# Side-chain swaps in a minibinder for a cation:proton antiporter regulatory subunit

Target, a cation:proton antiporter regulatory subunit from Natrialbaceae (possibly one domain of it): MDIYESDLRGIGRKFEIELDEKEIYVIIIHNNGRREVYRKDSSSADGEKIMDLSDHEARVMGTILEGAYFQPIRTDSIEAQLSEDVIIEWWTLTKESPILGQTLGETELRSRTGVTISAIIRGDDVISNPNPNTTFHAGDKLVAIGSSDEQDSLEQLLYSAN

Starting binder, 74 residues: SDDDFRYRYILVVVLEDGKVVFHLVYPVKSRRELDEIIDYYRREYPDAKIYVFAILDSRGNAYLRLIVFIRRRR

Here is the predicted structure of the unmutated complex.
């Protein structure tokens, strides 16, 4: 899924969203709060307007669409690709992980894998940008940023004995 | 406030030239707080790609859900 934003001077802002099924939607947010939504059948076609919303209508629809009233309980994704070389992925440490009880610094995780640990999710808490003295516990969910090869190397560090 | 807002923590990731230049987790309690964070990053990094993920909700569900993405056209 790709999202493109541009400024429409004197009008508002335009967002073009290419969904995974190659559906293209153009959303124009006017300076006065009006929203127009167009659907394109192809990148070369003129869009067909499918919605014209007041600011209030758009906020109501957006609240429903984002899942503010209902959101599935299961995890939506454990990875996201942000660019050719940047993947965010999360890894859950099991009781068998060889790094349990070590600190982030002791594992030499960054130097060995190239991966940055952006966060550790531990129960209802999140440790942002854990420092080198942060100790790994079983059940920790590591939010990791790196390339595909770096994430593969991290997986081996987290789950392989040696 | 927005009682229907379900996110507790979000992760912001900022990319420039295909590389991560910044990332930080924020606690959030309302759509207004989320919008303020988004507006800050749009002003501070006007030419970057900005990704905002929900990573933990108020019911304790953990996931990696993209909720905001901003990219300029070439």
């Amino acid at each position: 899924m790709d999202i493109y934003e541009s400024d429409l001077r004197g009008i508002g802002r335009k967002f073009e969203i290419e969904l995974d099924e190659k559906e293209i939607y153009v959303i124009i947010i006017h300076n006065n709060g009006r929203r127009e939504v167009y659907r394109k059948d192809s990148s070369s076609a003129d869009g067909e307007k499918i919605m014209d919303l007041s600011d209030h209508e758009a906020r109501v629809m957006g609240t429903i669409l984002e899942g503010a009233y209902f959101q599935p309980i299961r995890t939506d994704s454990i990875e996201a690709q942000l660019s050719e070389d940047v993947i965010i992925e999360w890894w859950t440490l099991t009781k068998e992980s060889p790094i349990l009880g070590q600190t982030l610094g002791e594992t030499e995780l960054r130097s060995r894998t190239g991966v940055t640990i952006s966060a550790i999710i531990r129960g209802d808490d999140v440790i942002s940008n854990p420092n080198p003295n942060t100790t790994f516990h079983a059940g920790d969910k590591l939010v990791a940023i790196g390339s595909s090869d770096e994430q593969d190397s991290l997986e081996q560090l987290l789950y392989s004995a040696n | 406030s927005d009682d229907d807002f379900r996110y507790r923590y979000i992760l912001v990731v900022v990319l420039e030239d295909g590389k991560v230049v910044f990332h930080l987790v924020y606690p959030v309690k309302s759509r207004r707080e989320l919008d303020e964070i988004i507006d800050y990053y749009r002003r501070e990094y006007p030419d970057a790609k900005i990704y905002v993920f929900a990573i933990l909700d108020s019911r304790g569900n953990a996931y990696l859900r993209l909720i905001v993405f901003i990219r300029r056209r070439r």

The site lies mostly on target strands, with the nonpolar L82, V86, I88, W90, I121 and I145 alongside the polar S83, S118, S128 and N129. The binder meets it with four strands of its own.

All structures and rankings here come from computation, with no affinity measured. Every swap is in the binder, and each variant is compared with the parent sequence, the best design up to that point.

## D57N/A62P

D57N/A62P scores above the starting design and becomes the parent sequence. P62 rests on target W90, I121 and K141, as alanine did, while N57 newly grazes target G123. The pose shifts: binder K19 gains a salt bridge to D85 and R8 a hydrogen bond to the D124 backbone, while binder H23 loses its bond to N129. A stiffer backbone or one less negative charge against this acidic target may help, but neither swap is isolated.

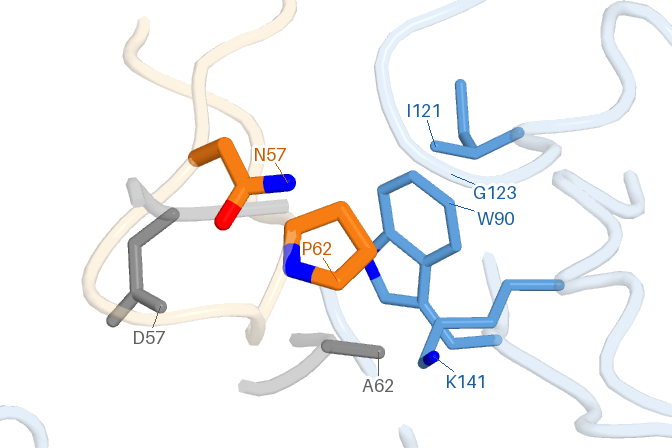
A62P and D57N near target W90, I121, G123 and K141, with old side chains gray, new ones orange and target residues blue. Each close-up shows one of several predicted models, with close polar atoms joined by dashes; the text goes by what most predictions agree on, which may be fewer bonds.

## R8Q/Y51A

R8Q/Y51A ranks far worse and yields no reliable pose. In the parent sequence, R8 bonds to the target's D124 backbone, and Y51 both covers target L82 and bonds to its backbone. Alanine offers neither ring nor hydroxyl, although either swap could be responsible.

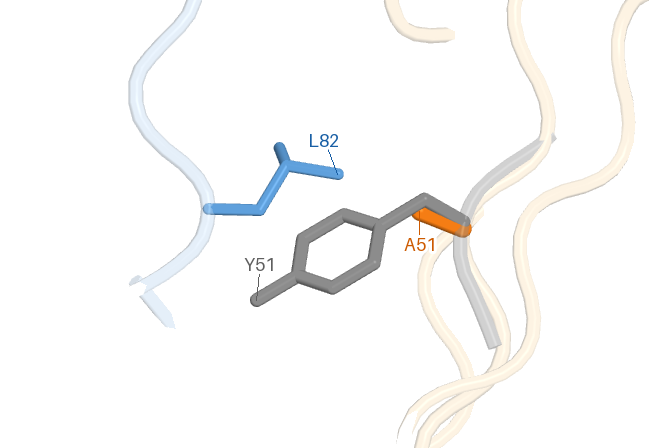
Y51A beside target L82, with the variant laid onto the earlier pose.

## V25F/R59L

With V25F/R59L, the modelled interaction gets much weaker and the binder cannot be placed confidently. V25 normally sits against target S118 and S128 and makes a backbone bond to N129, while R59 leans on target Y69. Phenylalanine may be too bulky for so close an approach.

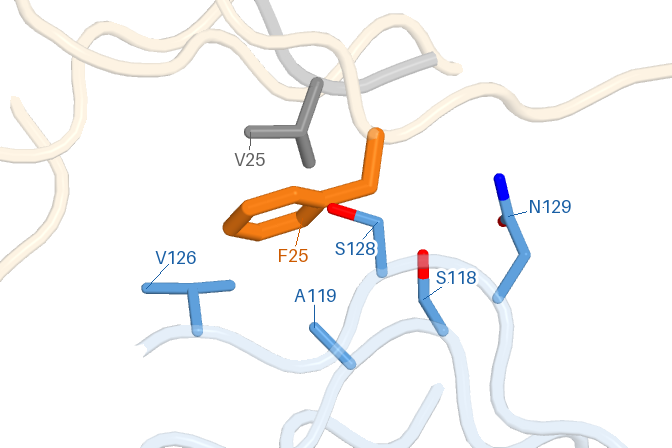
V25F among target S118, A119, V126, S128 and N129.

## H23N/R73I

H23N/R73I ranks better, and both swaps carry forward. N23 keeps histidine's hydrogen bond to target S118 and its contact with I145, but leaves T116. I73 only brushes the target's N-terminal region, much as arginine did. The smaller amide may fit more comfortably, though the contacts show no clear gain. Binder R8 loses its bond to D124, which suggests that bond is dispensable.

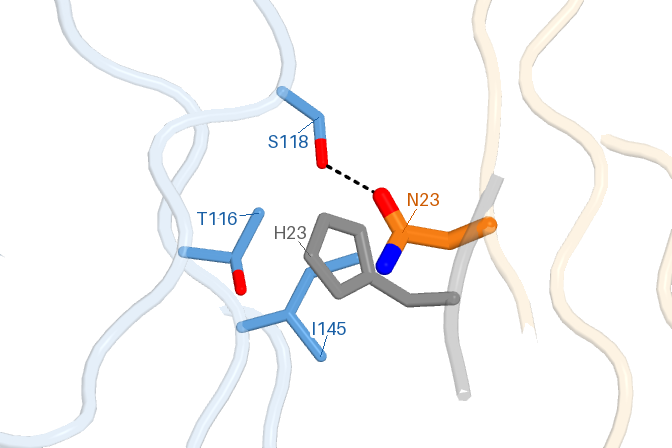
H23N next to target T116, S118 and I145.

## Y51N/G60Y

Y51N/G60Y scores far below the parent sequence, with no dependable pose. Asparagine is probably too short and polar to cover target L82 as Y51 does. G60 makes a backbone bond to target K141, and tyrosine could also distort that loop.

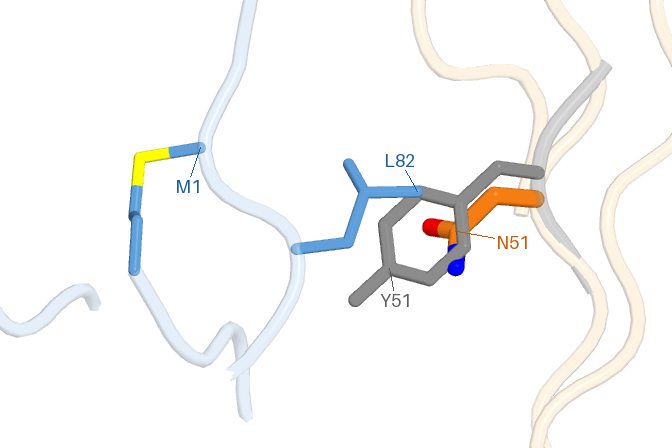
Y51N near target M1 and L82, with the variant laid onto the earlier pose.

## F53Q/P62A

The modelled interaction gets far weaker with F53Q/P62A, and the pose becomes uncertain. F53 lies across target A80, L82 and I88, a nonpolar patch poorly suited to an amide. Since alanine at 62 reaches W90, I121 and K141 in the starting design, F53Q is the likelier cause.

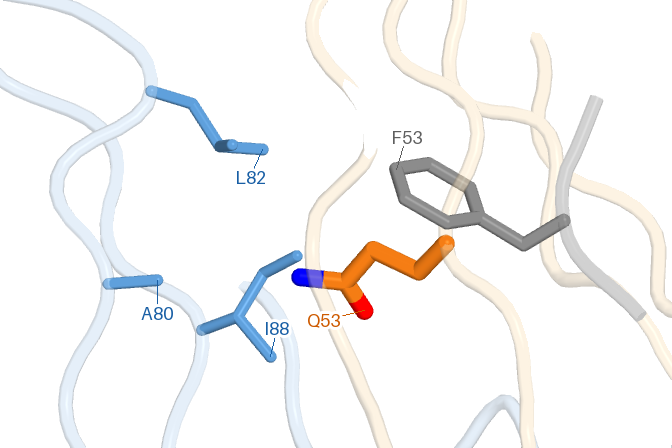
F53Q facing target A80, L82 and I88.

## Y63P/I73N

Y63P/I73N ranks much worse. Y63 only skims the target, but in a shifted pose P63 settles on target W90, I121 and K141, displacing P62 from the latter two. N73 meets target Y4, and binder K19 loses its salt bridge. Consecutive prolines may push the strand out of register.

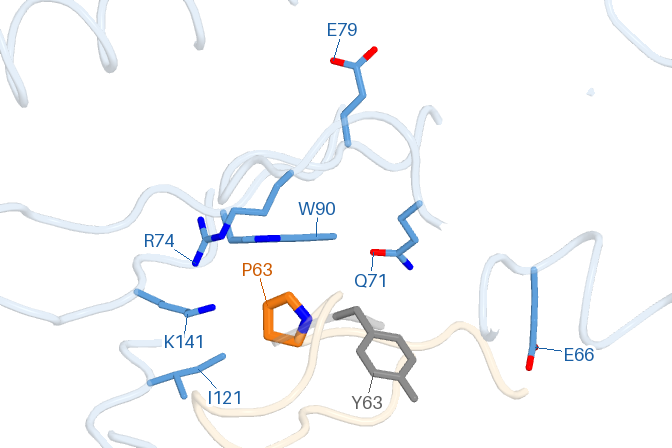
Y63P with target E66, Q71, R74, E79, W90, I121 and K141.

## Y9H/F53L

Y9H/F53L scores below the parent sequence. H9 retains tyrosine's contact with target V126, but L53 gives up target A80 and L82 and hardly reaches I88. New bonds from binder S58 and Y63 do not compensate. Position 53 appears to need the ring's breadth as well as its hydrophobicity.

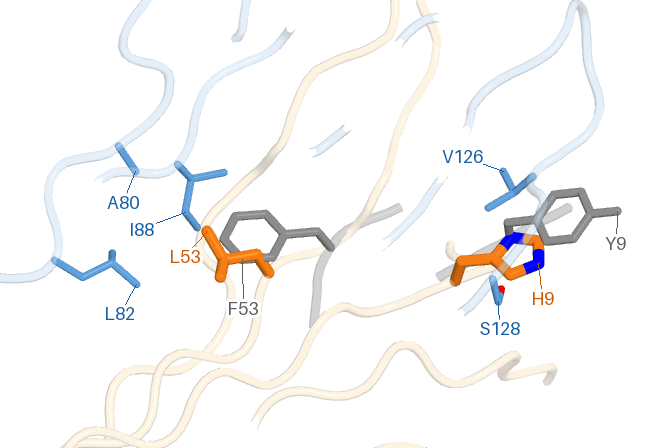
F53L and Y9H with target A80, L82, I88, V126 and S128.

## L11E/I73L

L11E/I73L falls far below the parent sequence and has no credible pose. L11 sits against target I145, where glutamate would probably bury an unpaired charge. That seems more disruptive than the conservative swap at peripheral position 73.

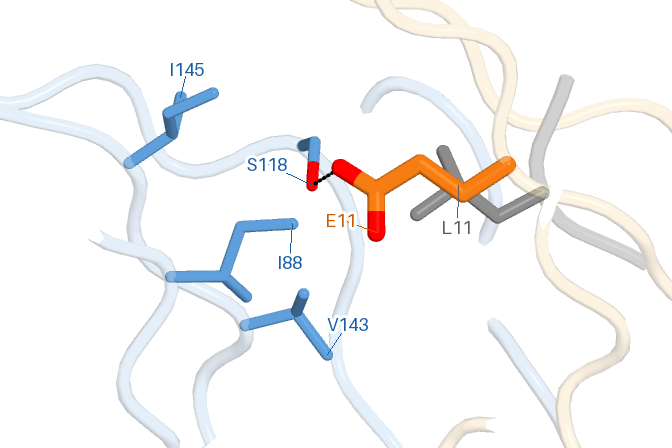
L11E facing target I88, S118, V143 and I145.

## Y63E/I73L

For Y63E/I73L, the modelled interaction gets much weaker. E63 trades tyrosine's light contacts for target I78, and L73 makes no lasting contact. The pose moves, and binder L64 loses both its backbone bond and its packing with target E79. Repulsion from target E66 and E79 is a possible cause.

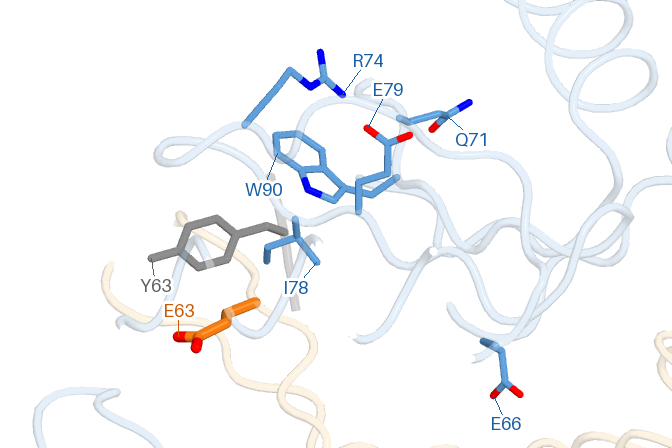
Y63E with target E66, Q71, R74, I78, E79 and W90.

## G18L/R71I

G18L/R71I ranks far worse. L18 keeps glycine's backbone bond to target S83 and adds side-chain contact, but neighbouring K19 loses its salt bridge to D85. I71 still lies along target I3, Y4 and E5, without arginine's hydrogen bonds to their backbone. Either loop strain or these lost polar contacts could explain the drop.

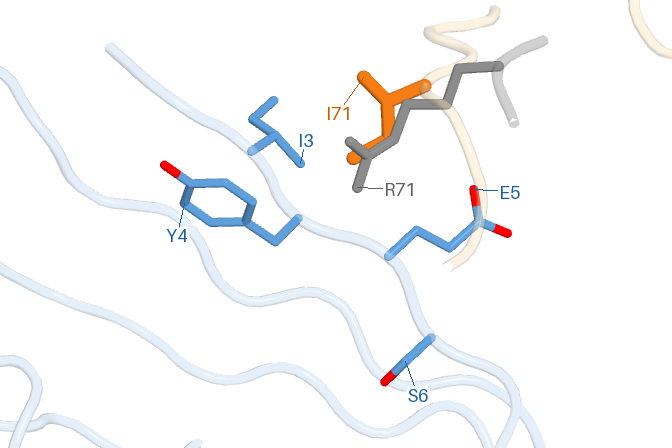
R71I alongside target I3, Y4, E5 and S6.

## R8A/L15M

R8A/L15M scores below the parent sequence. A8 loses a faint contact with target D124, while M15 covers target L82 and V86 just as leucine does. Binder R65 and R74 gain contacts, but the K19 salt bridge disappears again. That loss may matter; the swapped residues' own contacts explain little.

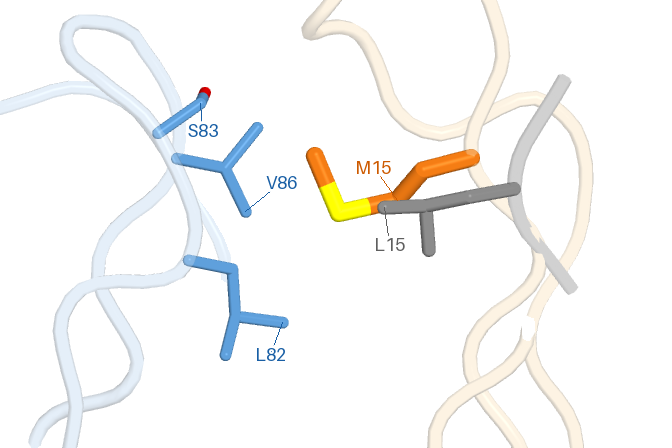
L15M against target L82, S83 and V86.

## L64F/I73V

With L64F/I73V, the modelled interaction gets far weaker. F64 still touches target E79 and I88, but exchanges W90 for V143 and loses the backbone bond to E79. V73 has no persistent contact. The ring may fit poorly in the space leucine fills.

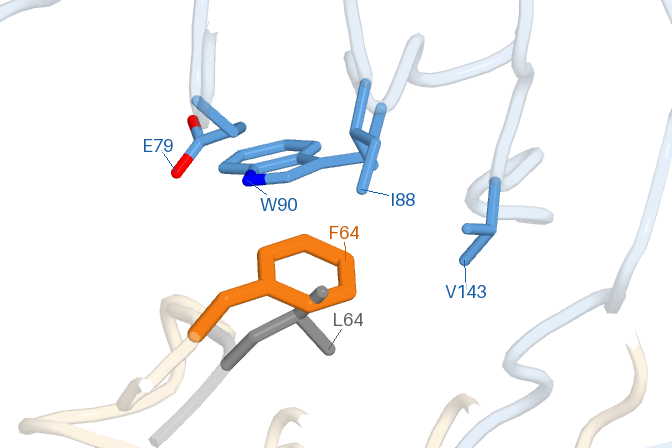
L64F among target E79, I88, W90 and V143.

## V20L/L24W

V20L/L24W scores above the parent sequence and replaces it. The longer L20 reaches target I145, whereas valine touches V86. W24 lies on target N129 as leucine does, with a broader face. Both may improve packing, and their contributions cannot be separated.

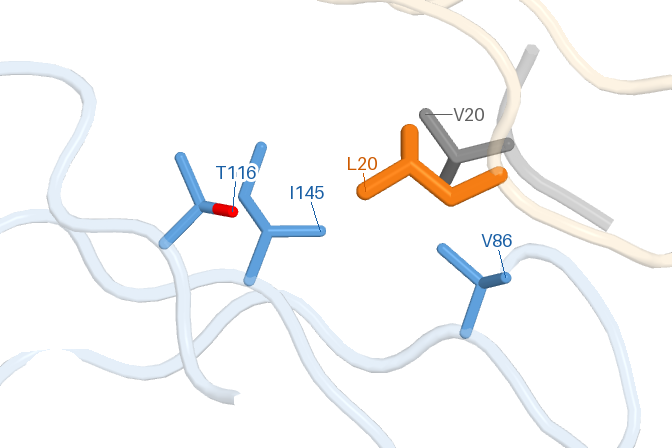
V20L near target V86, T116 and I145.

## G18S/L64F

G18S/L64F ranks far worse than the new parent sequence. S18 preserves the backbone bond to target S83. F64 keeps its bond to target E79 this time, yet again exchanges W90 for V143. That repeated exchange suggests a shape mismatch at 64, though losing glycine may also contribute.

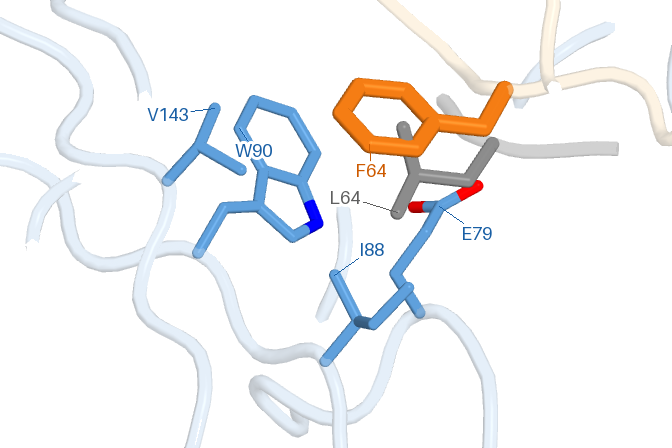
L64F with target E79, I88, W90 and V143.

## F22Y/I73R

F22Y/I73R scores about level with the parent sequence, which stays in place. Neither position holds a consistent target contact before or after. Restoring arginine at so little cost hints that H23N drives the earlier H23N/R73I gain.

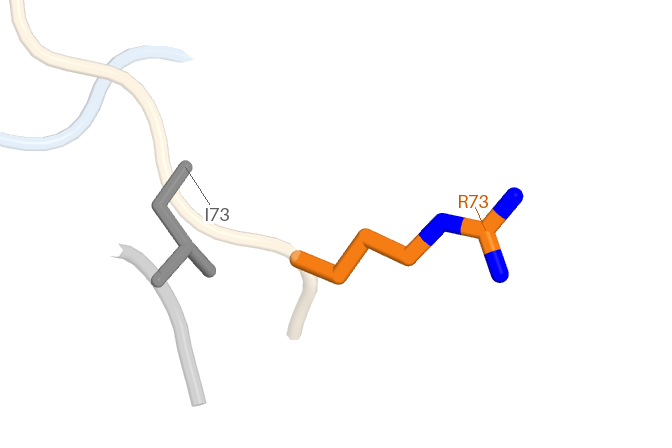
I73R, with the old binder laid onto the new pose and no target residue close enough to draw.

## The resulting design

The best design carries V20L, H23N, L24W, D57N, A62P and R73I. It ranks far better than the start, and its interface is predicted with confidence.

Final sequence: SDDDFRYRYILVVVLEDGKLVFNWVYPVKSRRELDEIIDYYRREYPDAKIYVFAILNSRGNPYLRLIVFIRRIR

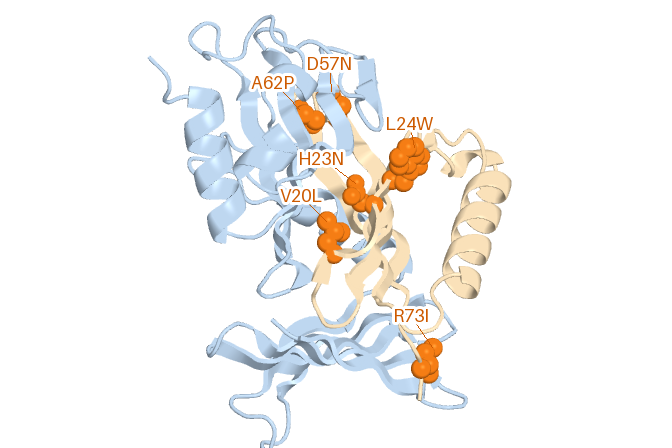
The whole final complex, with the target pale blue, the binder pale orange and side chains that differ from the start as orange spheres.

## What this target wants

The predictions favor close nonpolar packing across the target's strands. Binder Y51 and F53 supply aromatic cover for target L82, with F53 extending to I88 and binder V13 and L15 adding aliphatic support. Binder L11 and L20 meet target I145, L64 fits against I88 and W90, and P62 sits on W90, I121 and K141.

Polar contacts surround this core. The favored design has a small hydrogen-bonding side chain at 23 for target S118, a broad ring at 24 over N129, and positive charges at 19 and 65 for D85 and E66. Backbone bonds join binder G18, V25 and L64 to target S83, N129 and E79.

The predictions disfavor losing the rings at 51 and 53, adding a charge at 11, putting phenylalanine at 25 or 64, placing proline or glutamate at 63, and replacing the loop glycines at 18 and 60. Variants that remove arginine at 8, 59 or 71 also rank worse. Because every swap comes paired with another, these assignments remain inferences, best supported where a pattern recurs, as at 51, 53 and 64.